Side-chain substitutions in a minibinder against a SnoaL-like domain

The site considered here, on a SnoaL-like domain-containing protein, poses a problem of mixed chemistry. Aromatic side chains from its helices and strands offer a broad nonpolar surface, but the adjoining loops present hydroxyls, charges and backbone groups. A binder has to cover the first while satisfying the second. All structures and binding outcomes described here are computed, and none is a laboratory measurement.

Target sequence: MLTALIAALALSQSATAAQTAEAQVASVLDRLNQASSTADEATYFSLFAPDARFVGTDAGEHWTMAQFRAFAEPWFKKDSAWSFPATSRTITIAPIDCRCIAWFEEKLASASYGETRGSGVMRLTDDGWKIEQYVLSFAVPNDKADAVVAAIKGEPGPAH

Starting design, an 85-residue minibinder: SEELERLAEEVIEEIADLILESTGAQFAVIILKDQAVEMGPKKAIKEFREAHYESPVYDLFTEENKKKLKELFDKAEKLLEEAEQ

Predicted complex (target, then binder):
Amino acid sequence: MLTALIAALALSQSATAAQTAEAQVASVLDRLNQASSTADEATYFSLFAPDARFVGTDAGEHWTMAQFRAFAEPWFKKDSAWSFPATSRTITIAPIDCRCIAWFEEKLASASYGETRGSGVMRLTDDGWKIEQYVLSFAVPNDKADAVVAAIKGEPGPAH
Amino acid sequence: SEELERLAEEVIEEIADLILESTGAQFAVIILKDQAVEMGPKKAIKEFREAHYESPVYDLFTEENKKKLKELFDKAEKLLEEAEQ
């Protein structure tokens, strides 16, 4: 009985430790979505490392945190800044001794665009997991790829 | 009414075009269009106007596009008031 209790406790702690790393990363991503959904700017930006980058869907969108804050500020003055709930997620803890780097991919629901993708890299700090890069992208189905490429190639630039 | 909603949707598209021309910020376009779906284009336009004129995002707009944006909001306000009578 005591041996079974010790083994059960050890197994529980081991399973919790492994899921805790992935679960901690997932919790940060959930808190990120909750913070934007409730316009909690302080919490939202606290989840990014100071040197983090936001990478948007356009090739020219690569923002520092200062640029991202400037973009985000008017949205955060409302009851909700934006809401893109995750519908699926995959998290990988880097197989290095510190277990201090993670990468993730998640599918996001957009009311107007349907499905988009968030992906990126996180780093474990003394204050918990922080996002080092968040990449927002369109999830283009394979059977639509040629149409998308044709649209990109055929769209004229500005008149000058 | 359907006519009011169609007009408001046209205004959303014009605002999205101005955002892209001024900032290149596709994420802003996605947010605006999602809000137009979730709360309706009329409310999304009104809240965009109220939040953005004195924000750092407004500084990302060109001076020409700031003027166009103001004219667009003034036009939308008049049309929405007329349609509601």

In the starting model, the binder's second helix places F27, I30 and I31 among the target's aromatic residues, and its D34 hydrogen-bonds to the target's S110–S112 loop. The third and fourth helices lie along target residues A70 to K78. Each trial modifies the parent, meaning the best design up to that point. Substitutions always refer to the binder.

Trial 1 introduces A25T, and predicted binding is essentially unchanged. Position 25 lies in the loop just before the second helix, where alanine touches target W63 and F71. Threonine adds a methyl and a hydroxyl but keeps the same partners and makes no hydrogen bond to the target. A new contact between binder D34 and target F84 brings no evident benefit, and the starting design remains the parent.

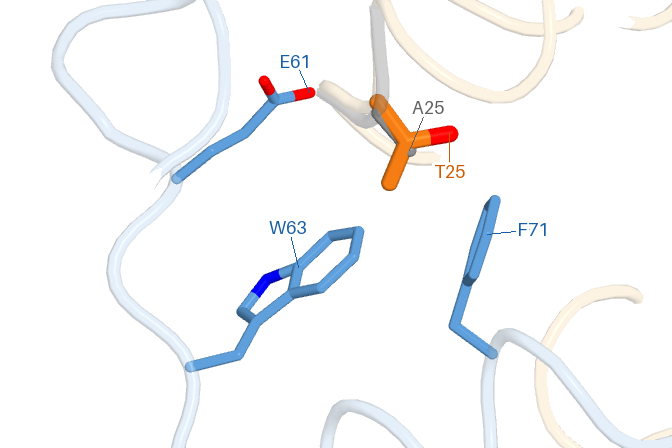
A25T beside target E61, W63 and F71, with the old side chain in gray, the new one in orange and target residues in blue. Here and below, any dashes link polar atoms that lie close in one sampled model; only those that persist from model to model count as bonds in the text.

Trial 2 combines A28F and E54Q, and the prediction is a probable gain in affinity. In the second helix, A28 reaches only target F71, whereas phenylalanine spans W63, F71, A72 and W75. In the third helix, E54 only grazes target K77, whereas the neutral glutamine rests against P74. Binder F27 and I31 give up contact with F71, while F27 gains W63 and a backbone hydrogen bond to target E61. Filling an aromatic recess with a ring is an attractive explanation, although this trial cannot divide the credit. Both substitutions are carried forward.

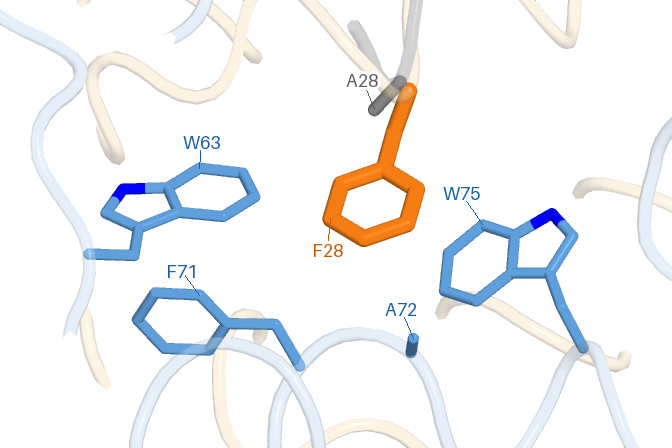
A28F among target W63, F71, A72 and W75.

In trial 3, V57S lowers predicted affinity relative to the parent. This fourth-helix residue touches target F71 as either valine or serine, so the partner is unchanged. Serine is smaller and polar, however, and presumably covers the ring less well while bringing a hydroxyl to a nonpolar surface. V57 is retained.

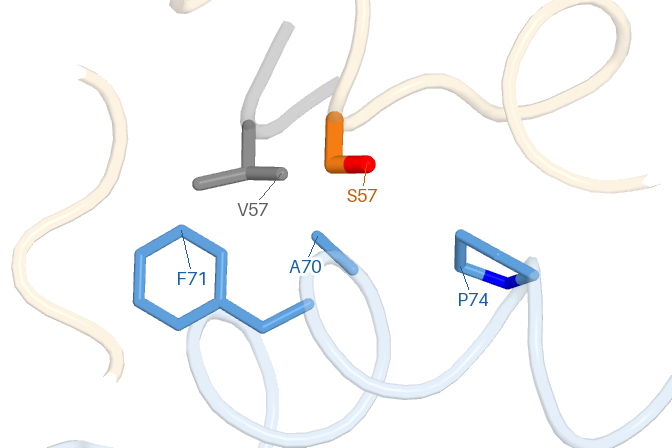
V57S near target A70, F71 and P74.

Trial 4 pairs F28M with D34Q, which makes the binder a much poorer partner in the prediction. The variant cannot be placed reliably on the target, so only the parent's contacts can be discussed. There, F28 fills the space by target W63, F71 and W75, and D34 hydrogen-bonds to the S110 and S112 side chains and the backbone of A111 and S112. Methionine gives up the flat ring, and glutamine is longer than aspartate and uncharged. Either could be responsible, and neither is kept.

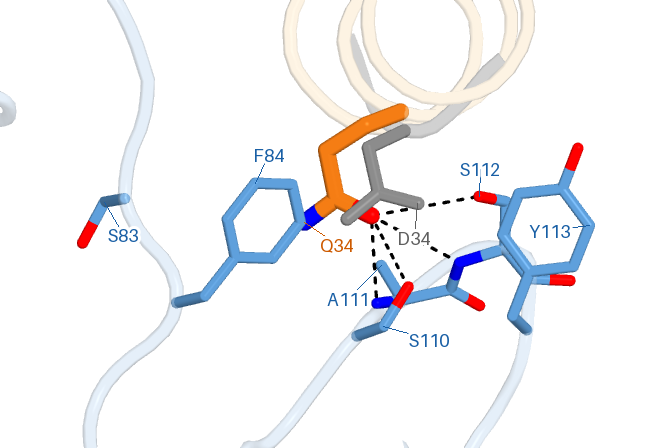
D34Q with target F84 and the loop from S110 to Y113.

With F28L and D34N, in trial 5, the binder is expected to bind far less avidly. Again the model settles on no dependable arrangement. These substitutions look conservative, since leucine is hydrophobic and asparagine is nearly the shape of aspartate. Yet leucine has no aromatic face, and asparagine turns one acceptor oxygen into a donor, which may suit a loop of hydroxyls and backbone amides poorly. The two effects cannot be separated, and the parent stands.

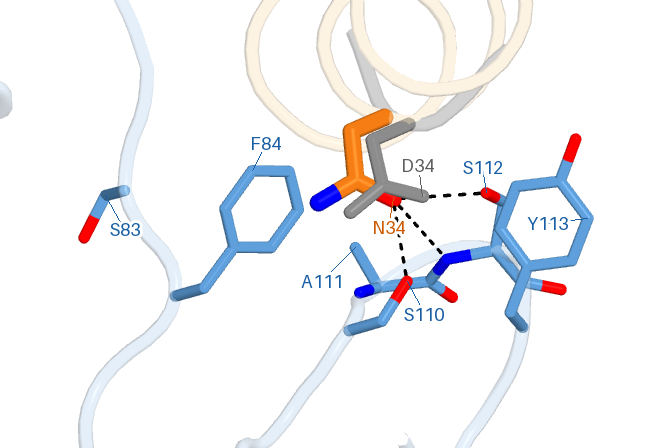
D34N with target F84, S110, A111, S112 and Y113.

When A25T is introduced again in trial 6, now into the parent carrying F28 and Q54, predicted binding improves. Both alanine and threonine touch only target W63 here, so the contacts do not explain the gain. F28 shares that tryptophan and may have altered how a larger residue fits beside it. The contrast with trial 1 suggests that a substitution is worth retesting once its neighbors have changed. T25 joins the parent.

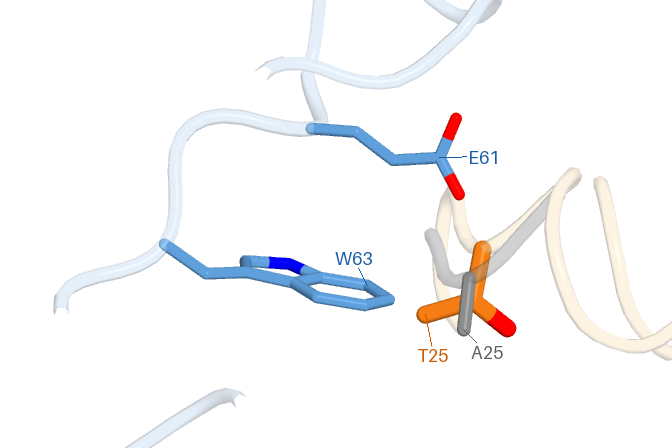
A25T next to target E61 and W63.

Trial 7 tests Q54L, and the likely result is a large loss of predicted affinity. Q54 lies against target P74, which might seem a natural partner for leucine, but the variant yields no trustworthy complex. One inference is that this third-helix position is partly exposed and better served by a polar, unbranched side chain, as both glutamate and glutamine are. Q54 stays.

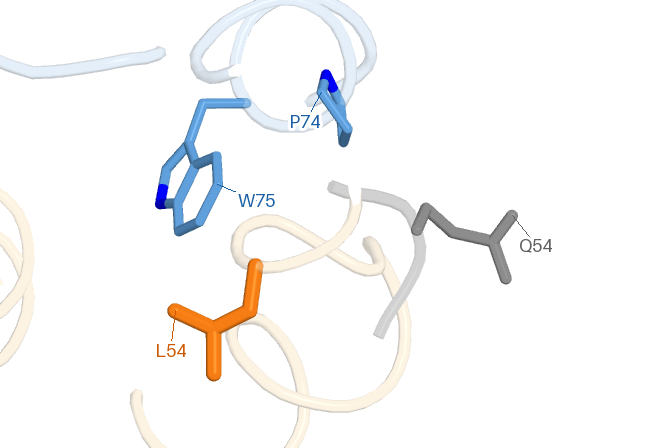
Q54L laid onto the earlier design's pose, with target P74 and W75.

Against the parent, I30L and H52D together sharply reduce computed affinity in trial 8. In the second helix, I30 contacts target F84, Y113 and F138, and leucine keeps Y113 and F138 but not F84. In the third helix, H52 lies against target W75, whereas aspartate leaves it and only brushes P74. Binder F27 also loses F84, D34 loses a hydrogen bond to S112, and E38 loses A111. New contacts from T25, Q26 and F28 do not compensate. A carboxylate is plausibly a poor neighbor for the tryptophan, but its effect is not isolated. Both substitutions are discarded.

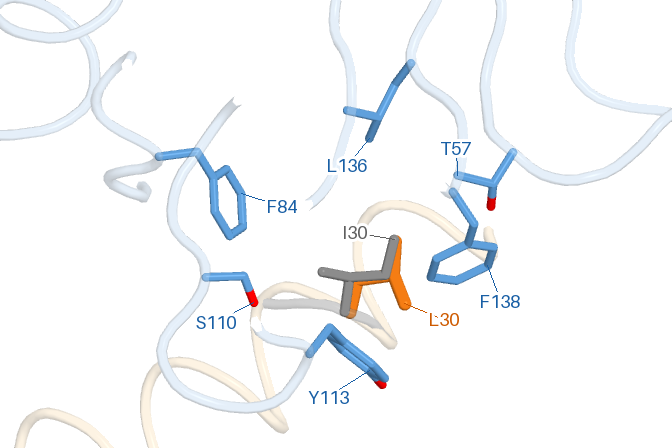
I30L among target F84, Y113, L136 and F138.

In trial 9, A51I makes the design bind much worse, according to the model. The third-helix alanine sits against target P74 and W75. Isoleucine keeps both and adds K78, but binder H52 and S55 lose their contacts with W75. The branched side chain probably acts as a wedge, holding its neighbors off the target, so an added contact need not mean a better fit. A51 is retained.

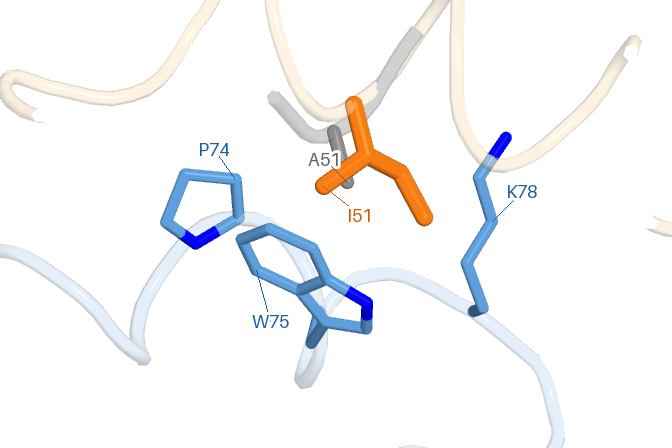
A51I against target P74, W75 and K78.

With F27R and I31M, in trial 10, modelled binding is likely to be far weaker. No credible binding mode emerges. In the parent, these second-helix residues occupy the nonpolar center of the site: F27 is surrounded by target F54, W63, F68, W82, F84 and L136, and I31 meets W82 and F84. Burying arginine's charge there should be costly and is the more obvious suspect, although methionine at 31 is not tested alone. The parent is unchanged.

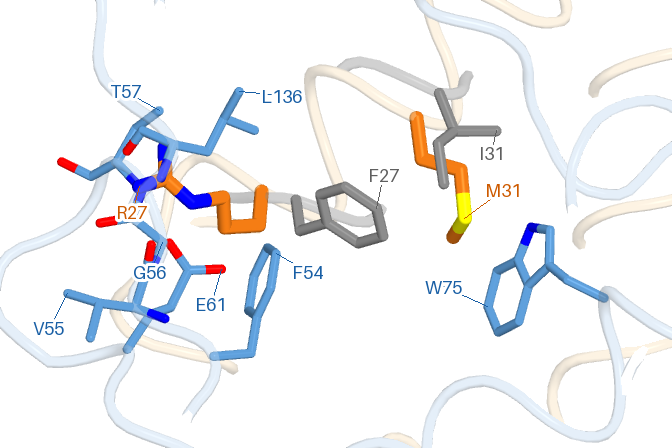
F27R and I31M laid onto the earlier design's pose, with target residues including F54, E61, W75 and L136.

When G24K and H52V are introduced in trial 11, predicted binding is greatly weakened. Loop residue 24 stays at the fringe of target D58 and E61, and lysine forms no salt bridge with either. Valine at 52 still touches target W75, and binder I31 gains it. However, binder F27 loses target F54 and W63, along with its backbone hydrogen bond to E61. Replacing glycine may strain the turn that positions F27, or the short, branched valine may suit its helix poorly. Neither substitution is adopted.

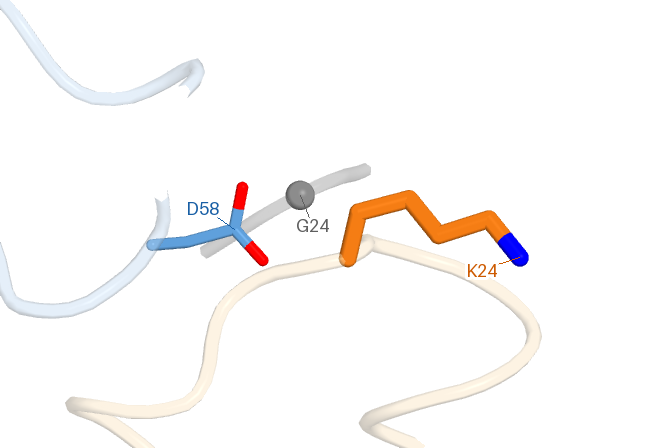
G24K near target D58.

Trial 12 makes V37H, for which the prediction points to a large drop in affinity. V37 lies about a helical turn beyond D34 and rests on target A111 and S112. Histidine keeps only A111, and binder H52 loses target W75 elsewhere in the interface. The bulkier, more polar ring may sit badly on this loop and shift the binder as a whole. V37 stays.

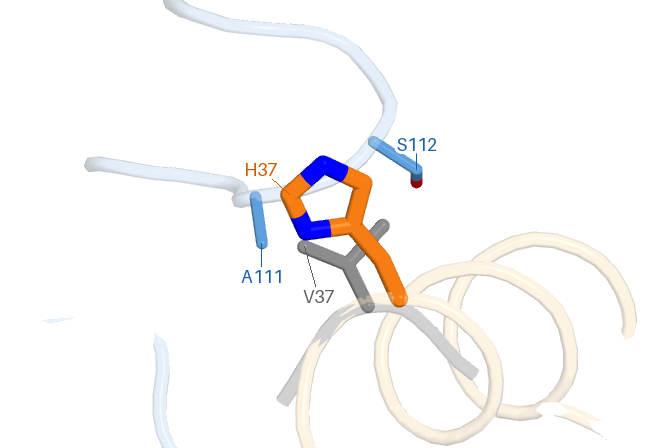
V37H beside target A111 and S112.

Relative to the parent, H52L raises predicted affinity in trial 13. Leucine, like histidine, lies against target W75. Elsewhere, binder T25 gains contact and a hydrogen bond with target E61, while binder E47 loses its salt bridge to K78. Leucine may offer the indole a better nonpolar surface. Valine and aspartate at this position belonged to much poorer variants, so reach and helix preference could matter as well as hydrophobicity, though each came with a second substitution. L52 is carried forward.

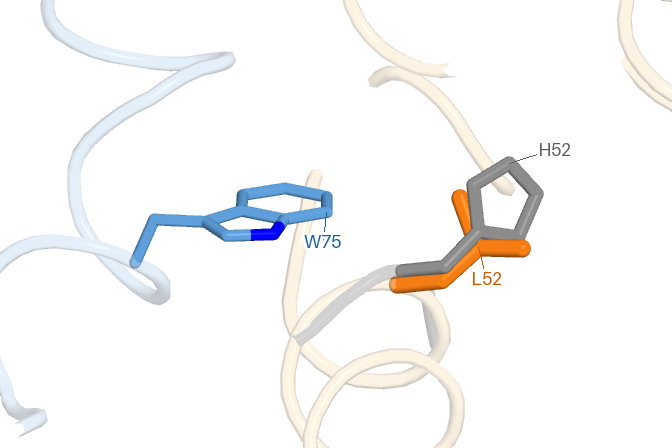
H52L against target W75.

In trial 14, I30M leaves the design binding about as well as before in the prediction. Methionine keeps target Y113 and exchanges F84 and F138 for L136. Binder I31 and D34 pick up F84 as F27 releases it, and T25 loses its interactions with E61. This pocket appears able to accommodate another nonpolar shape. Because both residue 30 and F27 also lose F84 in trial 8, those losses alone are unlikely to explain that result. With no gain, I30 is retained.

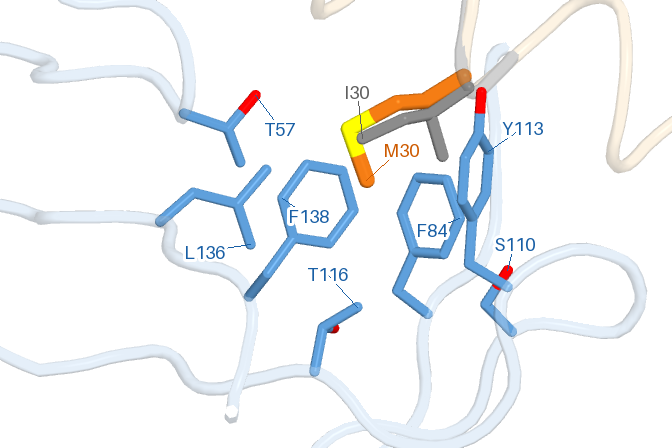
I30M among target F84, Y113, L136 and F138.

With F28V, in trial 15, the binder may well bind less avidly, as the model has it. Valine keeps target F71 and W75 but does not reach W63 or A72. Binder F27 and I31 gain contacts with F71 and W75, respectively, and Q35 bonds to the backbone of target S80, but T25 and Q26 lose their hydrogen bonds to E61. This single substitution supports a contribution from the large ring itself, consistent with trials 2, 4 and 5. F28 stays.

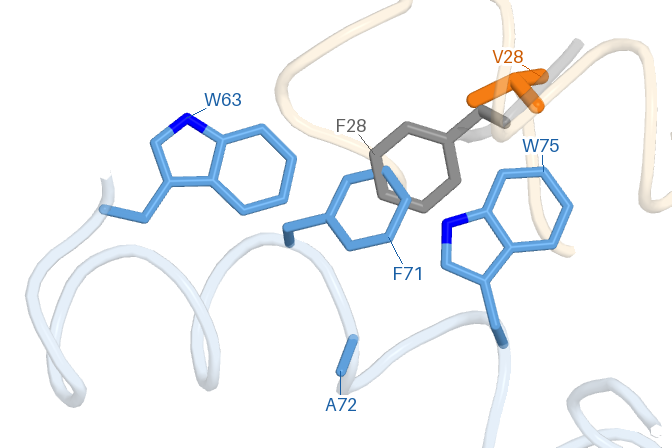
F28V among target W63, F71, A72 and W75.

The best design overall is the product of trial 13, carrying A25T, A28F, H52L and E54Q. It is predicted to bind far better than the starting design, and its interface is modelled with confidence.

Final design: SEELERLAEEVIEEIADLILESTGTQFFVIILKDQAVEMGPKKAIKEFREALYQSPVYDLFTEENKKKLKELFDKAEKLLEEAEQ

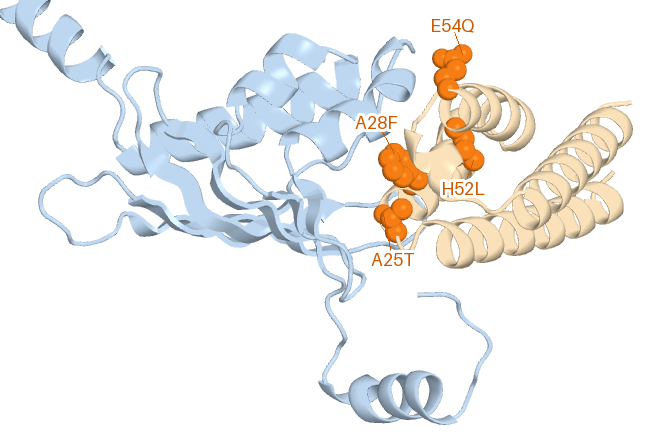
The final complex, with the target in pale blue, the binder in pale orange and the side chains that differ from the start as orange spheres.

For this target, the predictions favor a second helix that presents phenylalanine at 27 to the deep aromatic pocket and another at 28 to target W63, F71 and W75. Nonpolar residues at 30 and 31 complete that core, with isoleucine or methionine serving at 30. On the polar rim, they favor threonine at 25 near target E61 once F28 is present, and aspartate at 34 with a compact valine at 37 on the S110–S112 loop. The evidence for F27, I31 and D34 rests on contacts and paired substitutions. Along target F71 to W75, the preferred set is a small alanine at 51, leucine at 52, a polar residue such as glutamine at 54 and valine at 57. The predictions argue against extra bulk at 37 or 51, a smaller residue at 28, leucine at 54 and serine at 57, and more tentatively against charge at 27 or 52 and the loss of glycine at 24.